# Changing a nanobody against a plasmid stabilization protein

The target is a bacterial plasmid stabilization system protein.

Target sequence: MYKIEVTKAFQEDIGRLDRKVARLVLDKAEWIAEHPEAARFPLRHMPEDLRGLHKYRAGDYRMFFWIAHERQHMVLYRVLHRSEAYRQLGL

Starting nanobody: QVQLQESGGGLVQAGGSLRLSCAASGSISSDYPTTWYRQAPGKQREWVATMYPLGVATYASSVEGRFTLSRDNAKNTVYLQMNSLKPEDTAVYYCNLELGRRNYWGQGTQVTVSS

Computed backbone of the complex, before any changes:
Amino acid sequence: MYKIEVTKAFQEDIGRLDRKVARLVLDKAEWIAEHPEAARFPLRHMPEDLRGLHKYRAGDYRMFFWIAHERQHMVLYRVLHRSEAYRQLGL
Amino acid sequence: QVQLQESGGGLVQAGGSLRLSCAASGSISSDYPTTWYRQAPGKQREWVATMYPLGVATYASSVEGRFTLSRDNAKNTVYLQMNSLKPEDTAVYYCNLELGRRNYWGQGTQVTVSS
């Protein structure tokens, strides 16, 4: 199982979610950390600032993260409603 | 092909400071996570810190508060500012760039902290 790192931005994002949604998101994060190959590949054609970033869909929310295979870490960056994800990240 | 070159290592007294540089060749290096590792003799390689896009940086607990990452995109270079150095920080420091499952490493720069 990859170790989960949580950025400050993710902590702020997750803290704004309804508790049921937050649990769903964290359960998905743990599942990916147990099956890191399921992350497939990073998002393509990203702006330079977002290269390497992965996206996972959790209902109406999008969880954004990096995978550091060399140190076996999953790094949680953001969790945003799909409309906010487009507005803030162009995704 | 990506090539990484570390620099800035040296000998310093405990409590002193050093700034390490990781310069990447090619147009792709500034956009991907760049990681510092260190390895002391007889020990396993240890994660130190990672610079992610958008100025997001994470640190190992042993260095948090003393080490600071920064990036100069124009020079395609990531810096590790090391303050309040301790003898236990003595190691060869390596920068690493991970692209999917490919890893690129520099040759390392020695940091020696004397008491």
């Amino acid at each position: 199982m990859y170790k989960i790192e949580v950025t400050k931005a993710f902590q702020e994002d997750i803290g704004r979610l309804d508790r049921k949604v937050a649990r769903l998101v964290l359960d998905k994060a743990e599942w990916i950390a147990e099956h890191p190959e399921a992350a497939r590949f990073p998002l393509r054609h990203m702006p330079e600032d977002l290269r390497g970033l992965h996206k996972y869909r959790a209902g109406d929310y999008r969880m954004f993260f990096w995978i550091a295979h060399e140190r076996q870490h999953m790094v949680l960056y953001r969790v945003l409603h799909r409309s906010e994800a487009y507005r803030q990240l162009g995704l | 092909q990506v090539q990484l070159q570390e620099s800035g290592g040296g000998l310093v007294q405990a409590g002193g400071s050093l700034r390490l540089s990781c310069a990447a060749s090619g147009s792709i290096s500034s956009d991907y996570p760049t990681t510092w590792y260190r390895q002391a003799p007889g020990k396993q390689r240890e994660w130190v810190a990672t610079m992610y896009p958008l100025g997001v940086a994470t640190y190992a607990s042993s260095v948090e508060g003393r080490f600071t990452l920064s990036r100069d995109n124009a020079k395609n270079t990531v810096y590790l500012q090391m303050n309040s150095l301790k003898p236990e920080d003595t190691a060869v420091y390596y920068c690493n760039l991970e692209l999917g499952r490919r890893n690129y490493w520099g040759q390392g720069t020695q940091v020696t902290v004397s008491s």

All structures and binding effects here are computed predictions, not measurements.

## Candidate 1: P53A/E98H

Problem: How does the starting binder, the first parent, respond to these CDR2 and CDR3 changes?

Solution: Predicted affinity decreases. In the parent, Pro53 rests against target Asp49 and Trp66, while Glu98 hydrogen-bonds to the target backbone at His69 and Glu70. Histidine may replace that carboxylate poorly, but the candidate has no reliable pose to inspect.

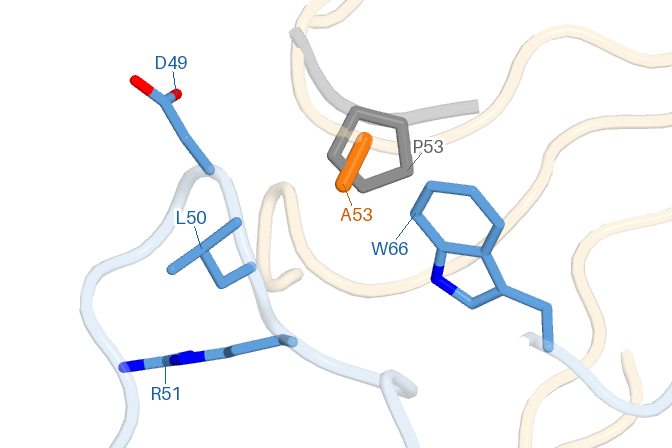
P53A overlaid on the parent pose, with the old side chain gray, the new orange, and target residues including Asp49 and Trp66 blue. In every panel, a dashed line is a polar contact in that particular model; the discussion ignores those that don't recur across predictions.

## Candidate 2: Y32D/P33W/N103R

Problem: What follows from adding charge and bulk in CDR1 and CDR3?

Solution: The candidate ranks lower and is dropped. The parent's Tyr32 touches target Arg51 and Gly52, Pro33 meets target Trp66, and Asn103 hydrogen-bonds to target Glu70. The new arrangement is uncertain, leaving the cause unresolved.

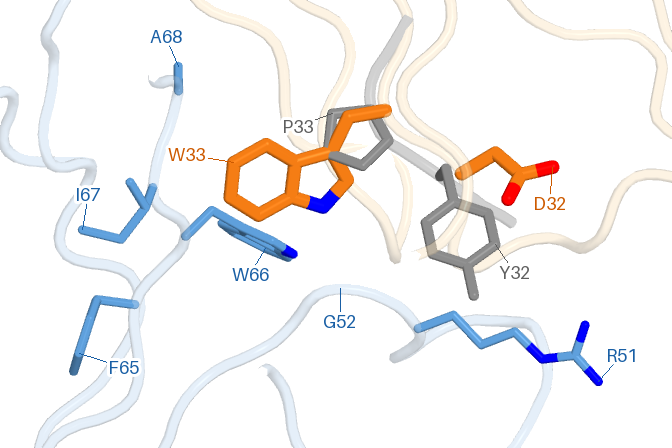
Y32D/P33W overlaid on the parent pose near target Arg51, Gly52 and Trp66.

## Candidate 3: V56P/T58V

Problem: Do proline and valine suit CDR2?

Solution: The calculation disfavors them, so the parent stays. Binder Val56 lies against target Thr7 and Tyr77, and Thr58 hydrogen-bonds to target Glu5. No dependable pose emerges; a constrained backbone or the missing hydroxyl could be responsible.

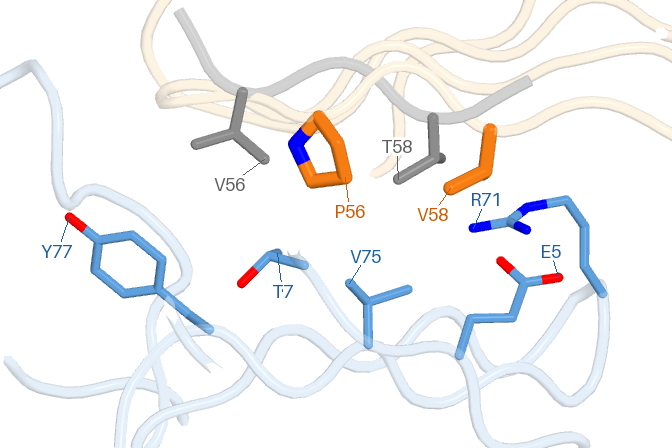
V56P/T58V beside target Glu5, Thr7 and Tyr77.

## Candidate 4: D31H/L54A/V56I

Problem: What happens when CDR1 loses an acid and two CDR2 side chains change size?

Solution: Predicted affinity increases, making this the parent. Binder His31 touches target Glu48, giving up a salt bridge to target Arg51 but probably easing repulsion from target Glu48 and Asp49. Ala54 trades leucine's packing on target Asp49 and Leu50 for a backbone-to-backbone hydrogen bond with Asp49. Ile56 additionally reaches target Trp66. Together these apparently outweigh lost framework contacts, including Arg45's salt bridge to target Glu70.

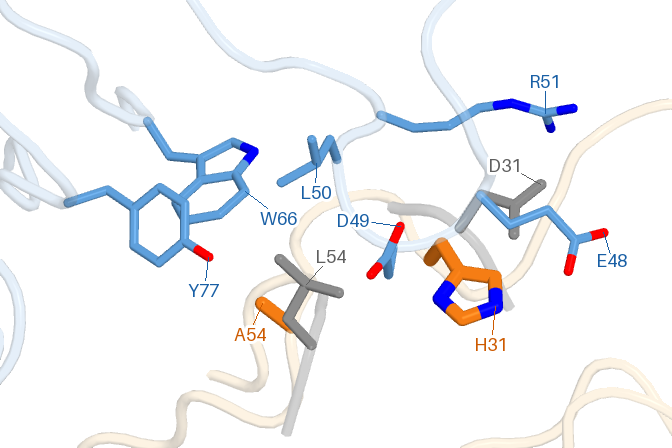
D31H/L54A near target Glu48, Asp49, Arg51 and Tyr77.

## Candidate 5: S29L/H31T/Y32F

Problem: How does a more hydrophobic CDR1 fare?

Solution: It ranks far lower and is discarded. The parent's Ser29 grazes target Arg51, Tyr32 leans on that arginine, and His31 meets target Glu48. This charged patch may prefer polar partners, though the candidate cannot be placed reliably.

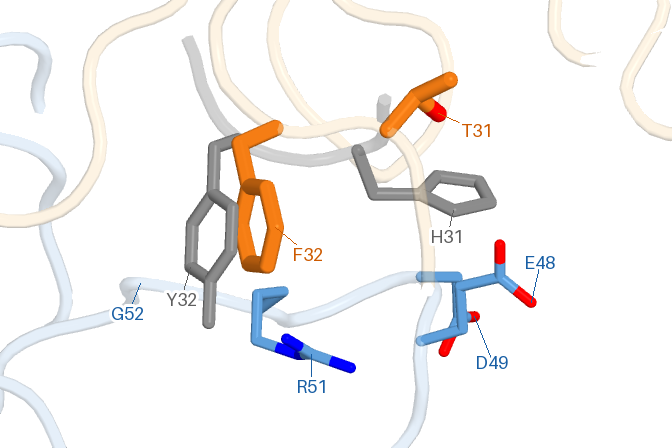
H31T/Y32F near target Glu48 and Arg51.

## Candidate 6: Y52L/I56T/R101L

Problem: What do two leucines and a threonine do in CDR2 and CDR3?

Solution: Predicted affinity decreases sharply, and the parent stands. Binder Tyr52 and Ile56 both cover target Trp66, while Tyr52 and Arg101 hydrogen-bond to target Arg71 and His69, respectively. The new pose is unresolved, but leucine side chains cannot make those bonds, and threonine offers less nonpolar surface.

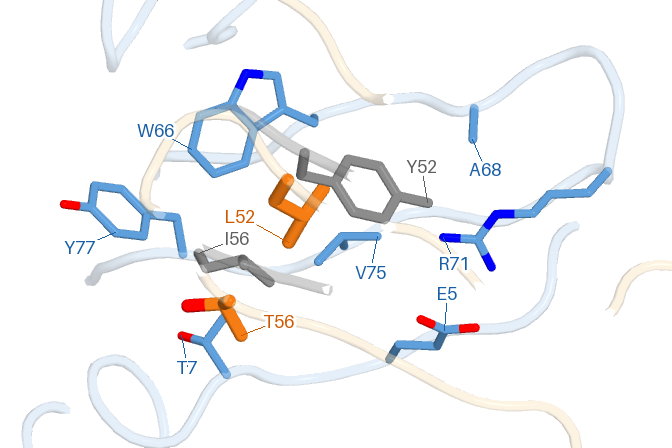
Y52L/I56T around target Trp66, Arg71 and Tyr77.

## Candidate 7: T58Q/E98R

Problem: What results from lengthening a CDR2 side chain and reversing a CDR3 charge?

Solution: The pair is strongly disfavored by the calculation and dropped. Parent Thr58 hydrogen-bonds to target Arg71, and Glu98 to the target backbone. Arginine cannot accept hydrogen bonds as glutamate does, a plausible cause, although no trustworthy pose confirms it.

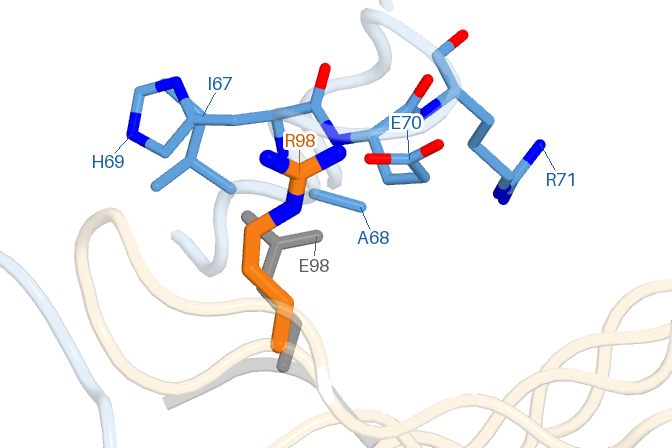
E98R overlaid on the parent pose beside target His69 and Glu70.

## Candidate 8: P33I/R101Y

Problem: How do isoleucine in CDR1 and tyrosine in CDR3 compare with the parent?

Solution: Predicted affinity increases greatly, and both are carried forward. Binder Pro33 has no consistent contact in the parent, whereas Ile33 reaches target Ala68, a suitable nonpolar partner. Tyr101 stays against target His69 but loses arginine's hydrogen bond. The added packing may drive the gain, though neither change is isolated.

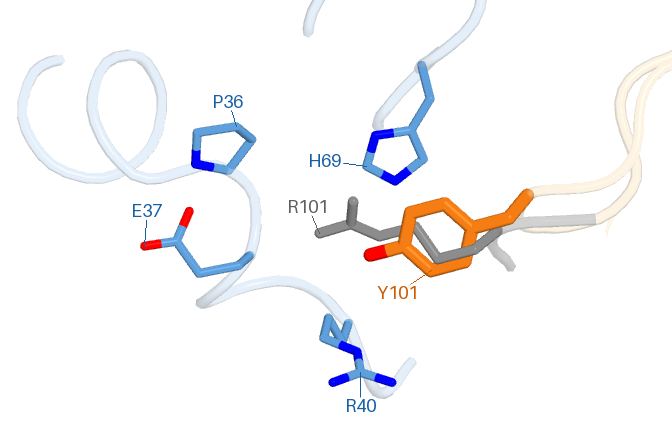
R101Y near target Pro36, Glu37 and His69.

## Candidate 9: E98D/G100S

Problem: What if CDR3 takes a shorter acid and a serine?

Solution: The ranking is essentially unchanged, so the parent remains. Binder Asp98 packs less broadly but retains the bonds to the target backbone at His69 and Glu70. Ser100 only brushes target Pro42 and His69. The carboxylate seems more important than side-chain length.

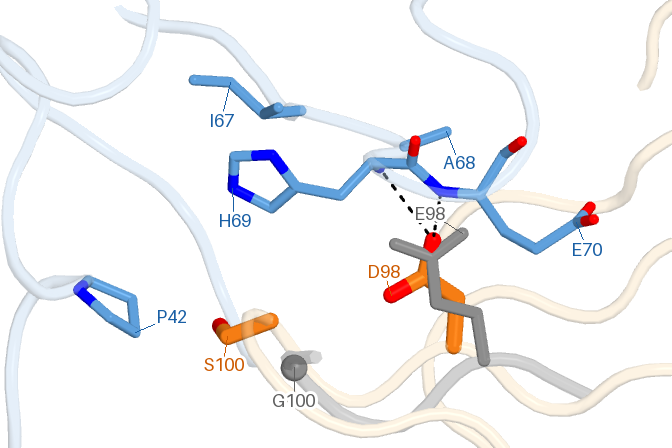
E98D/G100S beside target Pro42, His69 and Glu70.

## Candidate 10: A54L/Y101R

Problem: What does restoring two starting residues, in CDR2 and CDR3, do?

Solution: The candidate ranks much lower and is set aside. Binder Leu54 touches target Asp49, Leu50, Trp66 and Tyr77 but loses alanine's backbone bond to Asp49. Arg101, like tyrosine, meets target His69. That backbone bond may be worth more than the extra packing.

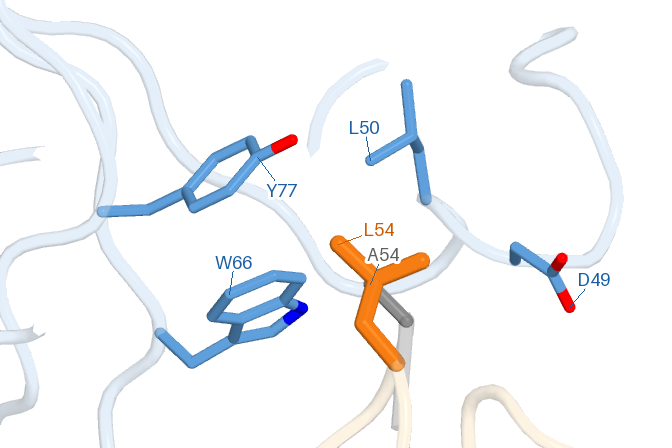
A54L among target Asp49, Leu50, Trp66 and Tyr77.

## Candidate 11: H31T/Y101R/N103Q

Problem: How does Y101R fare alongside polar changes in CDR1 and CDR3?

Solution: Predicted affinity holds about level, and the parent is kept. Binder Thr31 skims target Glu48 and Arg51, where histidine has no steady contact. Arg101 still meets target His69, and Gln103 preserves the bond to target Glu70. Unless these changes offset one another, this points to positions 33 and 54 as the main influences in candidates 8 and 10, respectively.

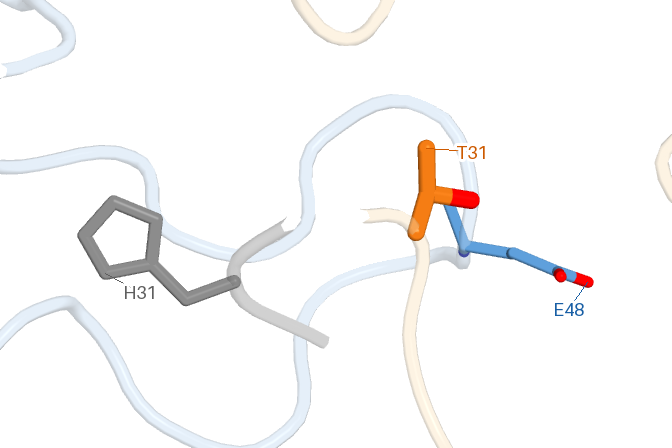
H31T near target Glu48, with the parent overlaid on the new pose.

## Candidate 12: I33E/E98K

Problem: What comes of an acid in CDR1 and a base in CDR3?

Solution: The calculation heavily disfavors them, and neither is kept. Parent Ile33 and Glu98 both touch target Ala68. No reliable pose results, but Glu33 would put charge at a nonpolar contact, and Lys98 cannot accept bonds from the target backbone.

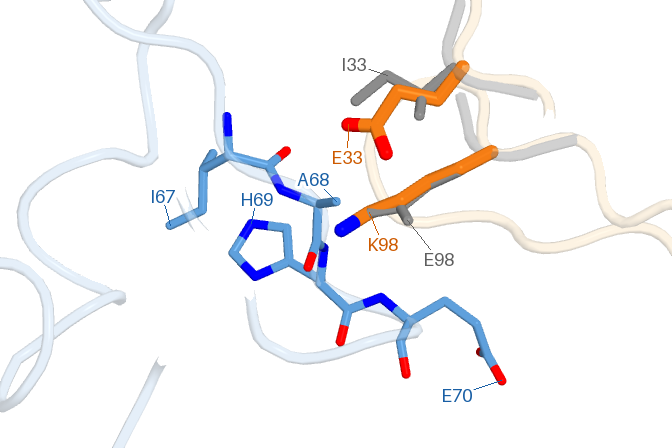
I33E/E98K overlaid on the parent pose near target Ala68, His69 and Glu70.

## Candidate 13: T50W/E98Q

Problem: How do a bulky CDR2 ring and a neutral CDR3 amide fare?

Solution: Predicted affinity decreases steeply, leaving the parent in place. Binder Thr50 only grazes target Arg71, yet tryptophan might not fit there. Gln98 may hold the target backbone less well than an acid. Without a dependable pose, either explanation remains possible.

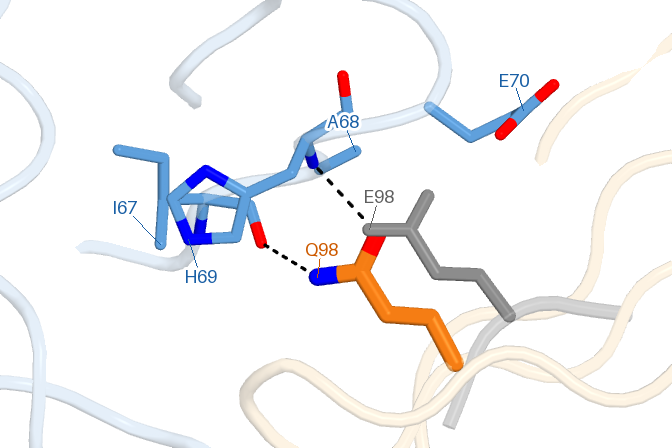
E98Q beside target Ala68, His69 and Glu70.

## Candidate 14: L99R/N103S

Problem: What do arginine and serine do in CDR3?

Solution: The candidate ranks higher and becomes the parent. Binder Ser103 keeps asparagine's bond to target Glu70 with less packing, while position 99 has no lasting contact before or after. Elsewhere, binder Ser29 gains a backbone hydrogen bond with target Arg51, and Tyr32 meets target Gly52. Contacts at the changed positions do not explain the gain.

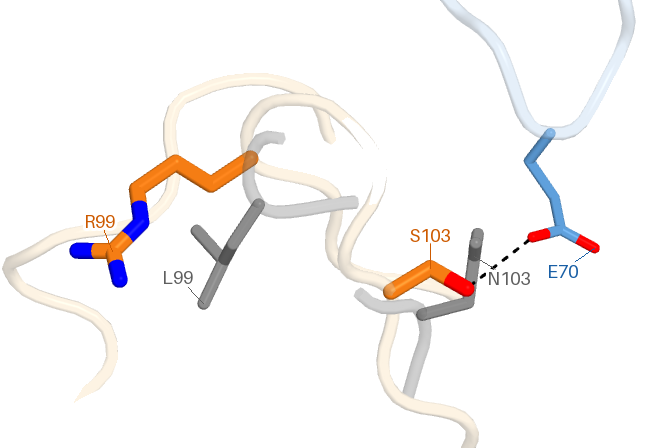
L99R/N103S shown with target Glu70.

## Candidate 15: Y52A/P53W/Y101L

Problem: What if aromatic bulk shifts along CDR2 and leaves position 101 in CDR3?

Solution: The candidate ranks far below the parent, which stays. Binder Tyr52 covers target Trp66, Ala68 and Val75 and bonds to target Arg71, a reach alanine lacks. Trp53 might crowd proline's site against target Trp66, and Leu101 replaces a ring touching target His69. The pose is too uncertain to separate these effects.

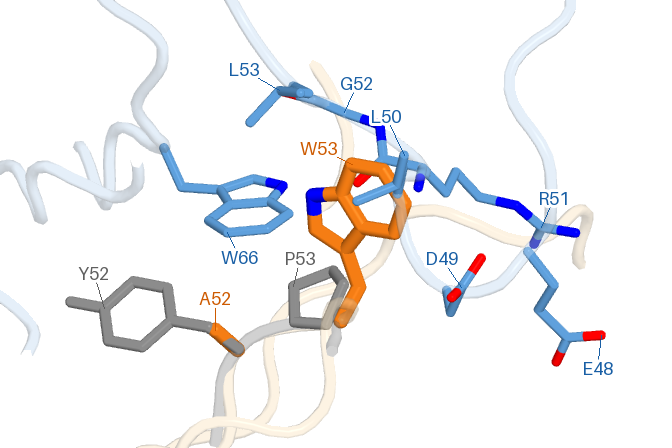
Y52A/P53W overlaid on the parent pose near target Asp49 and Trp66.

## Candidate 16: S30Y/Y32W

Problem: Do larger aromatic side chains suit CDR1?

Solution: Predicted affinity decreases, so the parent is retained. Binder Ser30 brushes target Arg51, and Tyr32 rests on target Arg51 and Gly52; neither replacement keeps a steady contact. Binder Ser29 also loses its bond to that arginine, suggesting that added bulk displaces the loop.

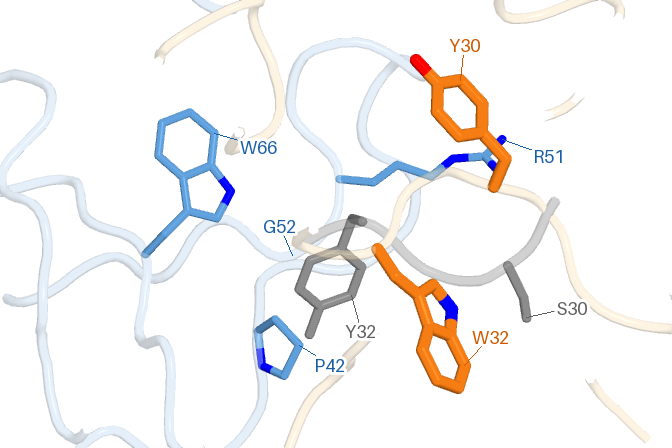
S30Y/Y32W near target Arg51 and Gly52.

## The design with D31H/P33I/L54A/V56I/L99R/R101Y/N103S

Candidate 14 is the overall best and ranks far higher than the start, combining its own changes with those of candidates 4 and 8.

Final sequence: QVQLQESGGGLVQAGGSLRLSCAASGSISSHYITTWYRQAPGKQREWVATMYPAGIATYASSVEGRFTLSRDNAKNTVYLQMNSLKPEDTAVYYCNLERGYRSYWGQGTQVTVSS

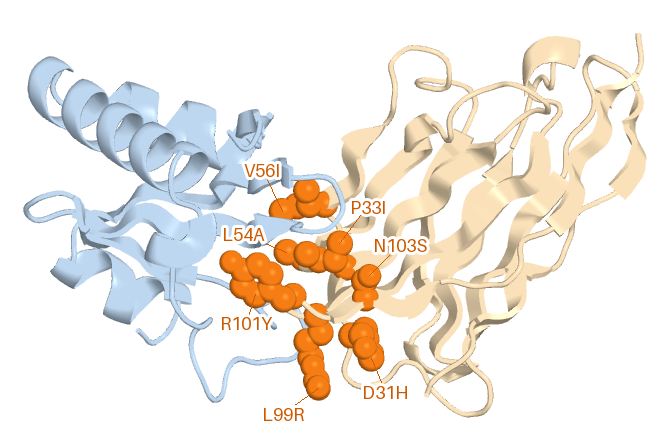
The final complex, with the target pale blue, the binder pale orange and changed side chains as orange spheres.

## What this target wants

The predictions favor nonpolar coverage of target Trp66, Ala68, Val75 and Tyr77, supplied by binder Ile33, Tyr52, Pro53 and Ile56. A small residue at binder position 54 appears to permit a backbone bond with target Asp49.

They also favor an acid at binder position 98, facing the target backbone at His69 and Glu70, and a neutral hydrogen-bonding side chain at 103 for target Glu70. Binder Ser29 and Tyr32 suit target Arg51, while position 101 seems to tolerate tyrosine or arginine.

The calculations disfavor combinations that remove the binder's acid at 98, replace Tyr32, Tyr52 or Pro53, restore leucine at 54, or put charge at 33. Because every candidate combines changes, these individual preferences remain inferences.